Q: The target is a bacterial glutathione S-transferase-related transmembrane protein: MTSTATTSATHELSLSRTLAAPRHAVFRAWTDPTLLKQWFAPRPWSVSEAKLDVRPGGSNFIVMRSPDGQDYPNRGVYLEVVENERLVITDAYSEAWVPSEKPFITIILTFEEEVGDPGKTRYTARVRHWTAEDRETHEGMGFHEGWGRCTDQLEELAARL

The starting nanobody, numbered sequentially along its chain, is: QVQLQESGGGLVQAGGSLRLSCAASGRTSSINIMGWFRQAPGKEREFVTAISPMGGVLNYADSVKGRFTISRDNAKNTAYLQMNSLKPEDTAVYYCAGSRGYRPYREEDYDYWGQGTQVTVSS

A model of the two together, with the target as the first chain:
């Protein structure tokens, strides 16, 4: 399946893929904490904790664990939740509506049925940054490789749901 | 409750090499980015390089590209700066810094700072 990383604005990085799984499974993998823990971190990293209050204004808390056991917590809130279609998540707030000290990204996810094939999902992740410099930083951190690997893991899990 | 301690500074001839270390202690899980800054006499402190927890190098200042290499050992909570082909203009106090965020370039984005280690490059 093809994946493309596109730059649609100076502040945005993106990934578009057709996933071999129906969109309800892909969406569920993003919104069920037990499932999210199985795919969200690029192996050999793992997710040690996931607490997802999937509603507009609900908290998003995910702890990534390095292979040697160090924890890296991430906090944010959901801005939009449209079942099986769309999620928007930001780290601009650590919970509604407590501003974060160091916001970095807002993630816009869309899940569309592949034309003529409801067993597949046209999956798009658009990641917006506050500045072009932040976008360049995120790309230099390995956005394309890291999100690509995690998307492979997502597809594998969602295909089994 | 994070402490950063630099080591490895000193006097070196132009063209030589040094390796700086920055050991983090305390609540190190609050450190996402580790970075190096430097301040030459009479100048403002400037960004040198930074590294993410996953090992991605976030950038190098143009003046050090190809000569300096940052690395990170998460098990030891330590970042390293390998400095090769040193020039007299690299003379500065080198500061290790840690950030709870992901923005590497500006001093105000870093929450934790070491005391600095002197690097002097003689001609």
């Amino acid at each position: 399946m093809t994946s493309t990383a596109t730059t649609s604005a100076t502040h945005e990085l993106s990934l578009s893929r057709t996933l071999a799984a129906p969109r309800h499974a892909v969406f569920r993998a993003w919104t069920d904490p037990t499932l999210l823990k199985q795919w969200f971190a690029p192996r050999p990293w793992s997710v040690s904790e996931a607490k997802l209050d999937v509603r507009p204004g609900g908290s998003n808390f995910i702890v990534m664990r390095s292979p040697d056991g160090q924890d890296y917590p991430n906090r944010g809130v959901y801005l939009e939740v449209v079942e099986n279609e769309r999620l928007v998540i930001t780290d601009a707030y650590s919970e509604a509506w407590v501003p974060s000290e160091k916001p970095f990204i807002t993630i816009i996810l869309t899940f569309e049925e592949e034309v003529g094939d409801p067993g597949k999902t046209r999956y798009t992740a658009r990641v917006r940054h506050w500045t072009a410099e932040d976008r360049e930083t995120h790309e230099g951190m390995g956005f394309h490789e890291g999100w690509g690997r995690c998307t492979d893991q997502l597809e594998e899990l969602a295909a089994r749901l | 409750q994070v402490q950063l301690q630099e080591s490895g500074g000193g006097l070196v001839q132009a063209g030589g090499s040094l390796r700086l270390s920055c050991a983090a202690s305390g609540r190190t899980s609050s450190i996402n980015i580790m970075g190096w800054f430097r301040q030459a006499p009479g100048k403002e402190r400037e960004f040198v390089t930074a590294i993410s927890p996953m090992g991605g190098v976030l950038n190098y200042a143009d003046s050090v590209k190809g000569r300096f290499t940052i690395s990170r050992d998460n098990a030891k909570n330590t970042a390293y700066l390998q400095m090769n082909s040193l020039k007299p203009e690299d003379t500065a106090v080198y500061y290790c810094a840690g950030s709870r965020g992901y923005r590497p370039y500006r001093e105000e984005d870093y929450d934790y700072w070491g005391q600095g280690t002197q690097v002097t490059v003689s001609s």

A: All structures and binding effects discussed here are computed predictions, with no laboratory measurement behind them.

Q: What does Y102L in the binder's CDR3 do?

A: It ranks worse than the starting design. The tyrosine lies against target F104 and M141, whereas the leucine design has no reliable pose. A smaller, nonaromatic side chain probably fills this hydrophobic patch less well.

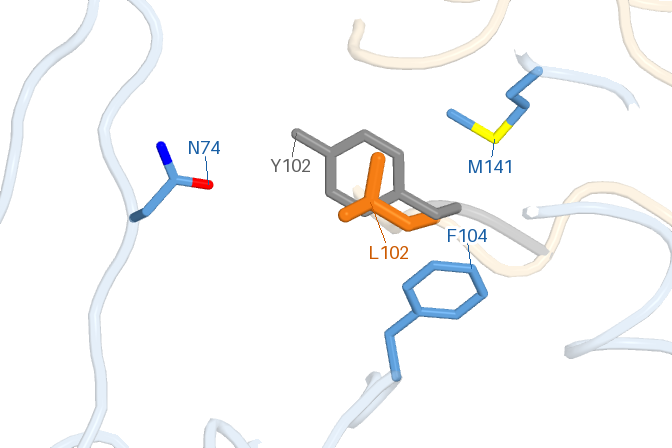
Y102L is shown with the old side chain in gray, the new in orange, and target N74, F104 and M141 in blue. These views use one predicted model apiece and draw its polar contacts as dashes; the discussion ignores those that don't recur across predictions.

Q: And M54E/R103D, in CDR2 and CDR3?

A: The pair is predicted to be deleterious. In the parent, M54 touches target P42 and W45, while R103 forms a salt bridge with target D134 and a hydrogen bond to the backbone of target P103. The new design cannot be placed confidently. A carboxylate plausibly suits neither the nonpolar patch nor the acidic partner.

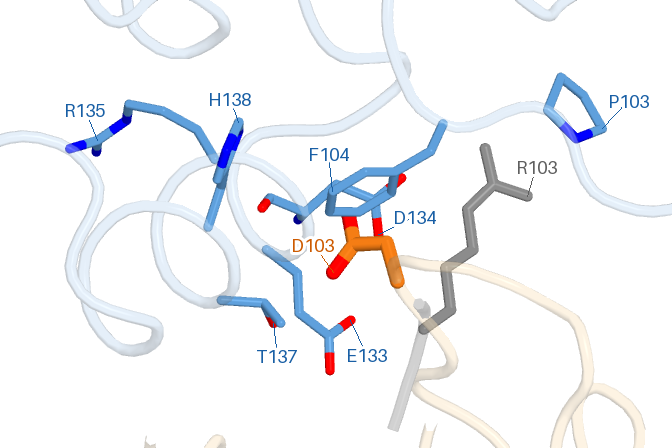
R103D is overlaid on the parent's pose near target P103, F104 and D134.

Q: How about S29D/D111V, in CDR1 and CDR3?

A: This also ranks worse, with an uncertain pose. Binder S29 only grazes the target, while D111 pairs with target K102, despite sitting near the like-charged target E101. Losing that salt bridge may be the cost, though neither replacement is isolated.

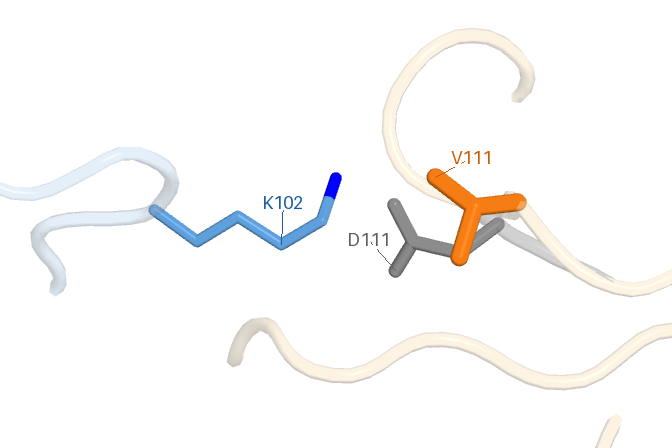
D111V is overlaid on the parent's pose beside target K102.

Q: What happens with G56A/Y105G, in CDR2 and CDR3?

A: It ranks better and becomes the parent. Alanine's methyl group rests on M141 in a target helix, which glycine scarcely reaches, while binder position 105 gives up its contact with target E133. The added packing may help, but the credit belongs to the pair.

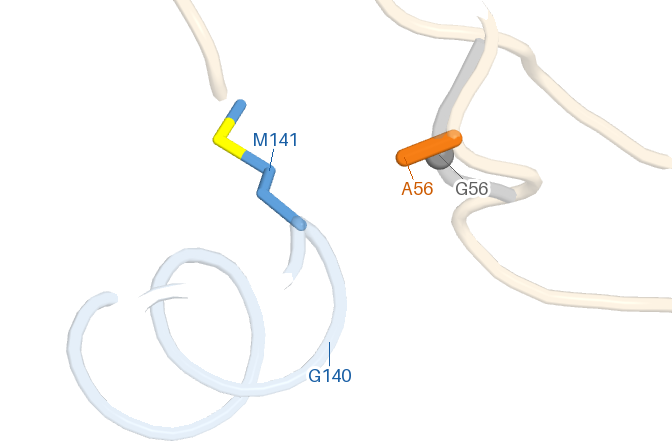
G56A appears beside target G140 and M141.

Q: What about R103Q/D111I, both in CDR3?

A: That design ranks far worse and has no dependable pose. It removes the charges that pair with target D134 and K102. Glutamine can still donate hydrogen bonds, but neither new residue can form a salt bridge, which may explain the drop.

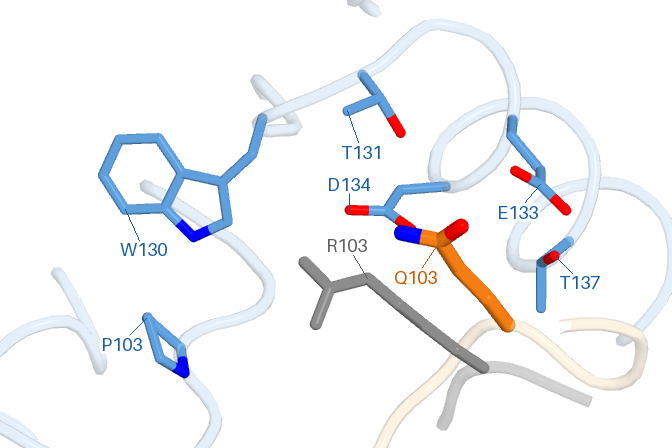
R103Q is overlaid on the parent's pose near target P103, W130 and D134.

Q: Does R106G, further along CDR3, matter?

A: It is predicted to be strongly deleterious, and the pose becomes uncertain. R106 has no persistent target contact in this parent, so the contacts do not explain the result. Glycine might make the loop too flexible.

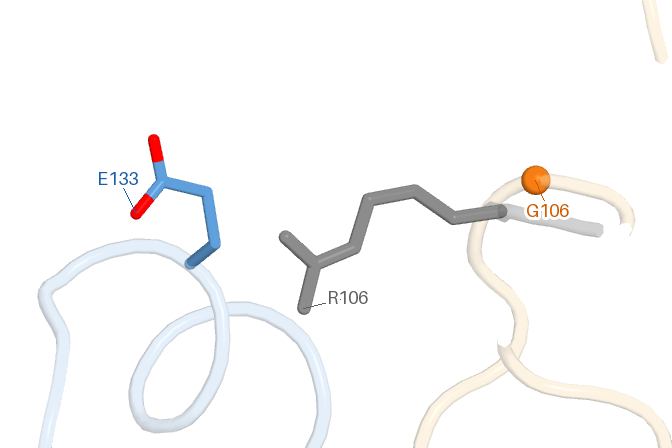
R106G is shown with target E133.

Q: And S99G/R103K, in the same loop?

A: It ranks far worse, with no trustworthy placement. Binder S99 only brushes target K102. Lysine keeps the charge of binder R103 but lacks its branched guanidinium group, so it may struggle to engage target D134 and P103 together. The extra glycine could also contribute.

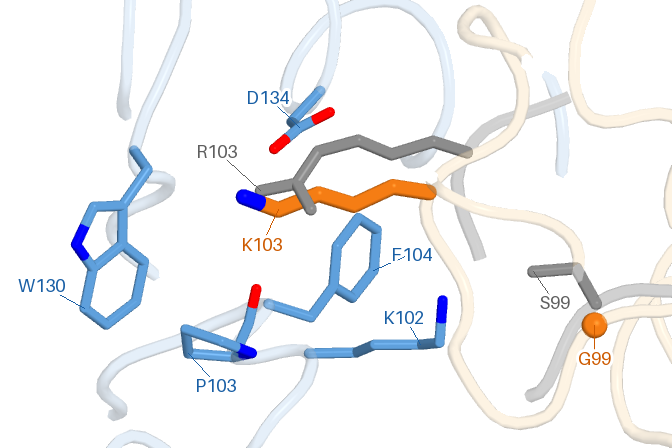
S99G/R103K is shown with target K102, P103, F104 and D134.

Q: How does R106F fare?

A: It too ranks far worse and yields no clear pose. Again, no lost target contact accounts for this. Bulk alone apparently cannot stand in for this arginine.

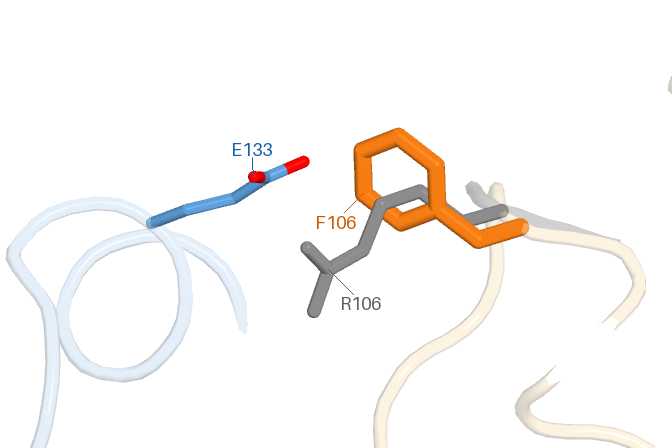
R106F is shown with target E133.

Q: What does Y102S do?

A: The prediction is strongly deleterious. Serine keeps a hydroxyl but drops the ring that meets target F104 and M141, and no convincing pose emerges. Together with the leucine result, this suggests the ring matters.

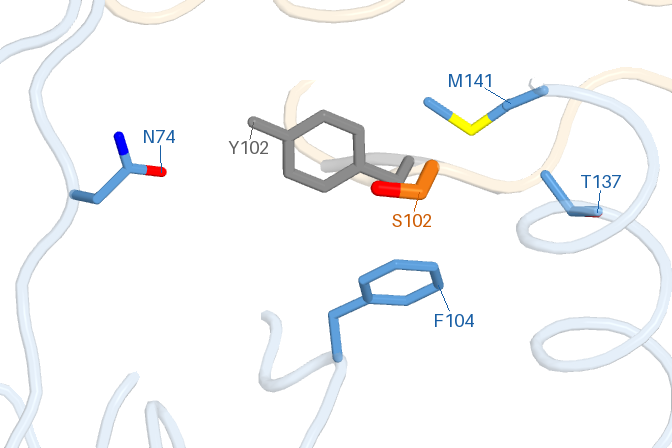
Y102S appears among target N74, F104, T137 and M141.

Q: And R103K/R106N?

A: This ranks worse than the parent. Binder K103 keeps the salt bridge with target D134 but loses the hydrogen bond to the backbone of target P103. Position 106 has no lasting contact before or after. Charge alone may be insufficient at 103, although the asparagine could share the blame.

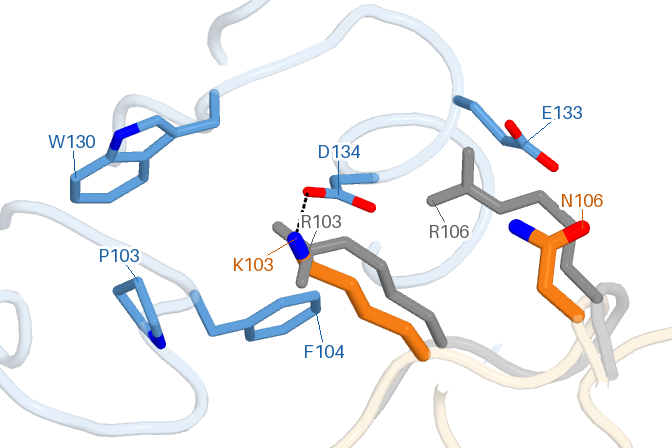
R103K/R106N is shown with target P103, F104, E133 and D134.

Q: What comes of L58T in CDR2?

A: It is predicted to be beneficial and is carried forward. Leucine touches target M141, while threonine meets both T137 and M141, a helical turn apart. Binder P53 also gains contact with target W45, and binder M54 with target M64, although Y102 loses target M141. The shorter side chain may let CDR2 settle more snugly.

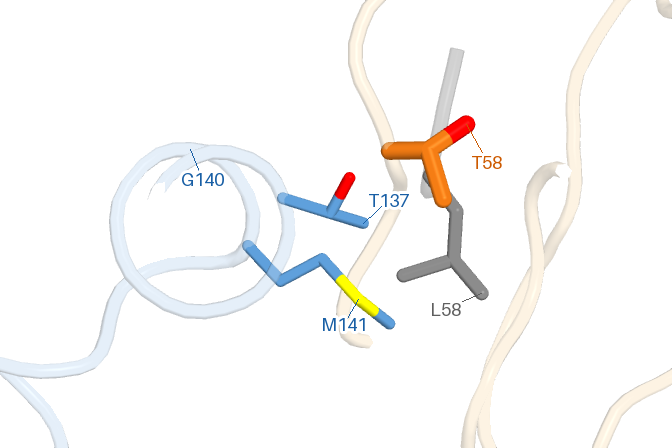
L58T appears beside target T137, G140 and M141.

Q: How does Y102L/R103M compare with that parent?

A: It ranks far worse and cannot be positioned reliably. In the parent, both residues lean on target F104, with Y102 hydrogen bonding to target N74 and R103 to the backbone of target P103. The nonpolar replacements can supply neither those bonds nor the salt bridge to target D134, so hydrophobicity alone seems inadequate.

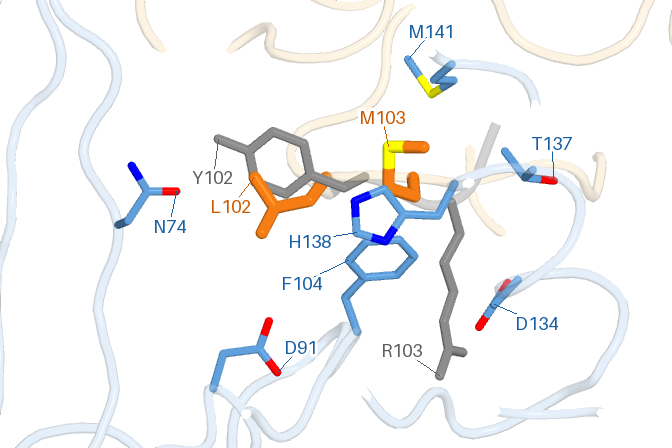
Y102L/R103M is shown with target N74, F104, D134 and M141.

Q: And A56M/R100E, in CDR2 and CDR3?

A: This ranks better and becomes the parent. Methionine extends the contact with target M141 to G142. Binder E100 gives up arginine's salt bridge with target E101 and only skims target K102, but it removes a positive charge from beside that lysine. Meanwhile, binder R103 settles against target K102 and P103, and binder R106 takes over the salt bridge with target D134. Added packing, reduced repulsion or both could be responsible.

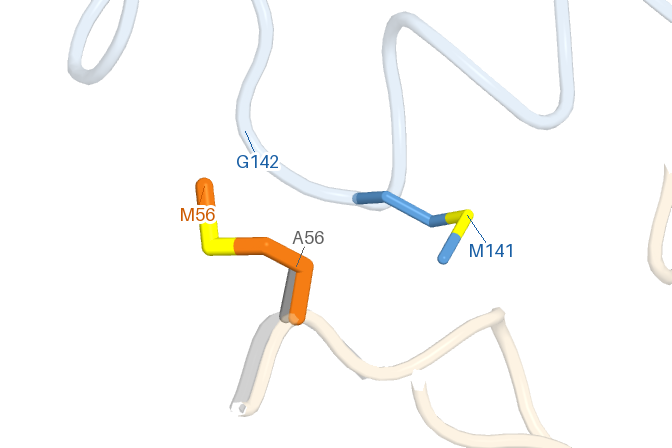
A56M appears beside target M141 and G142.

Q: What about M54Q/Y102I?

A: Together they are predicted to be strongly deleterious. Glutamine keeps contact with target W45 but loses P42 and M64. Isoleucine still touches target F104 but cannot hydrogen bond to target N74. Each retains only part of its predecessor's role, and either loss could matter.

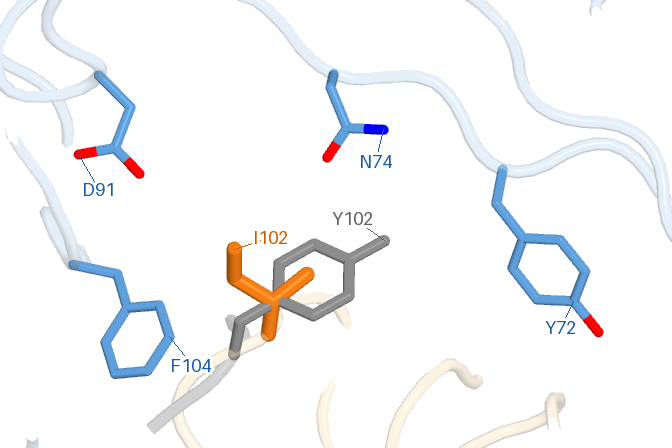
Y102I is shown with target Y72, N74, D91 and F104.

Q: How does P53V/D109E, in CDR2 and CDR3, turn out?

A: It ranks worse. Valine keeps proline's contacts with target W45 and Y72, and glutamate makes a salt bridge and a backbone hydrogen bond with target K102. Binder R103 regains its bridge to target D134 but stops packing against target K102 and P103. That shift, or the loss of proline's rigidity, may outweigh the new salt bridges.

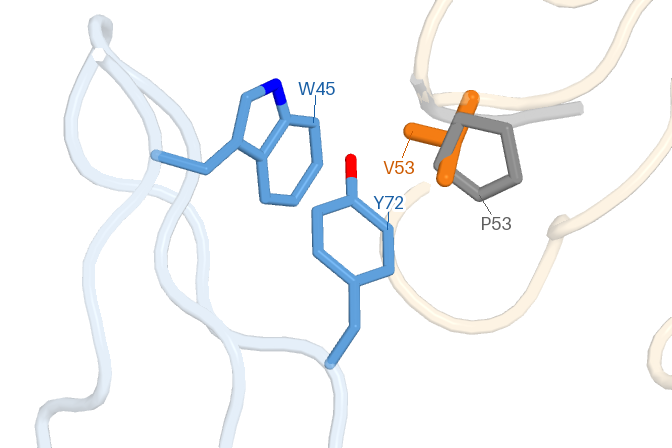
P53V appears beside target W45 and Y72.

Q: And N32D in CDR1?

A: It ranks far worse. Either residue hardly reaches target Y72, so the effect looks indirect. Binder Y102 loses its hydrogen bond to target N74, and R103 trades packing against target P103 for D134. Framework A75 gains a backbone hydrogen bond to target D68, apparently without compensating. The new charge may disturb the seating of CDR3.

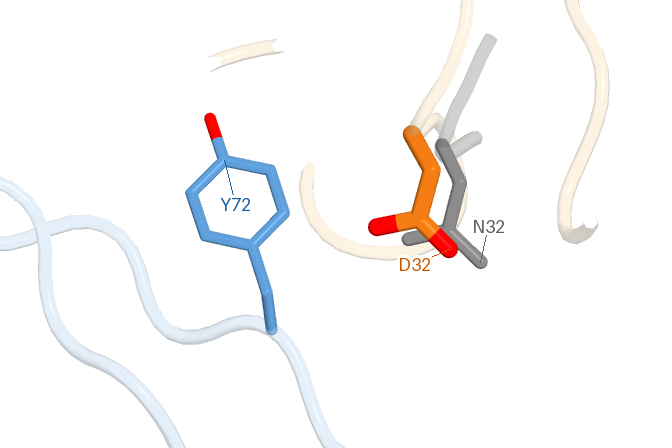
N32D is shown with target Y72.

Q: Which design is best overall?

A: The one carrying G56M/L58T/R100E/Y105G, which ranks far better than the start and has a confidently predicted interface: QVQLQESGGGLVQAGGSLRLSCAASGRTSSINIMGWFRQAPGKEREFVTAISPMGMVTNYADSVKGRFTISRDNAKNTAYLQMNSLKPEDTAVYYCAGSEGYRPGREEDYDYWGQGTQVTVSS

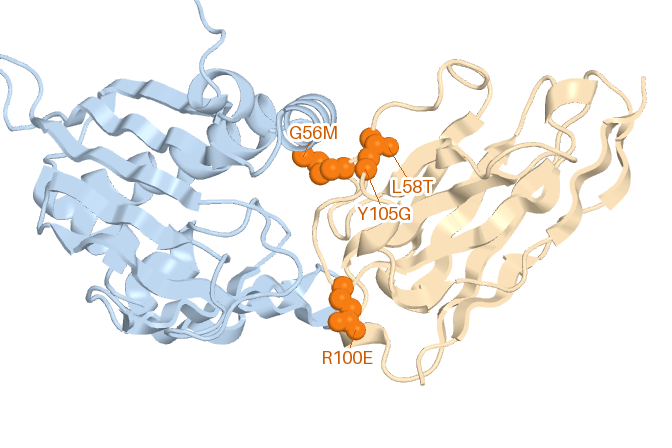
The whole final complex shows the target in pale blue and the binder in pale orange, with side chains that differ from the start as orange spheres.

Q: What does this target want from a binder?

A: In CDR2, the predictions favor close, largely nonpolar packing. That means proline at 53 against target W45 and Y72, and methionine at 54 against target P42, W45 and M64. Around target M141, they favor a long methionine at 56 and a compact threonine at 58.

In CDR3, they favor tyrosine at 102, offering a ring to target F104 and a hydrogen bond to target N74. Arginine is preferred at 103 for the backbone of target P103, and at 106 for target D134, with aspartates at 109 and 111 beside target K102.

The predictions argue against leucine or serine at binder 102, glycine or phenylalanine at 106, and aspartate at 32. Every design replacing binder M54, R103 or D111 also ranks lower, even with lysine at 103, though each includes a second replacement. An extra salt bridge is no guarantee of better predicted binding when the surrounding packing shifts.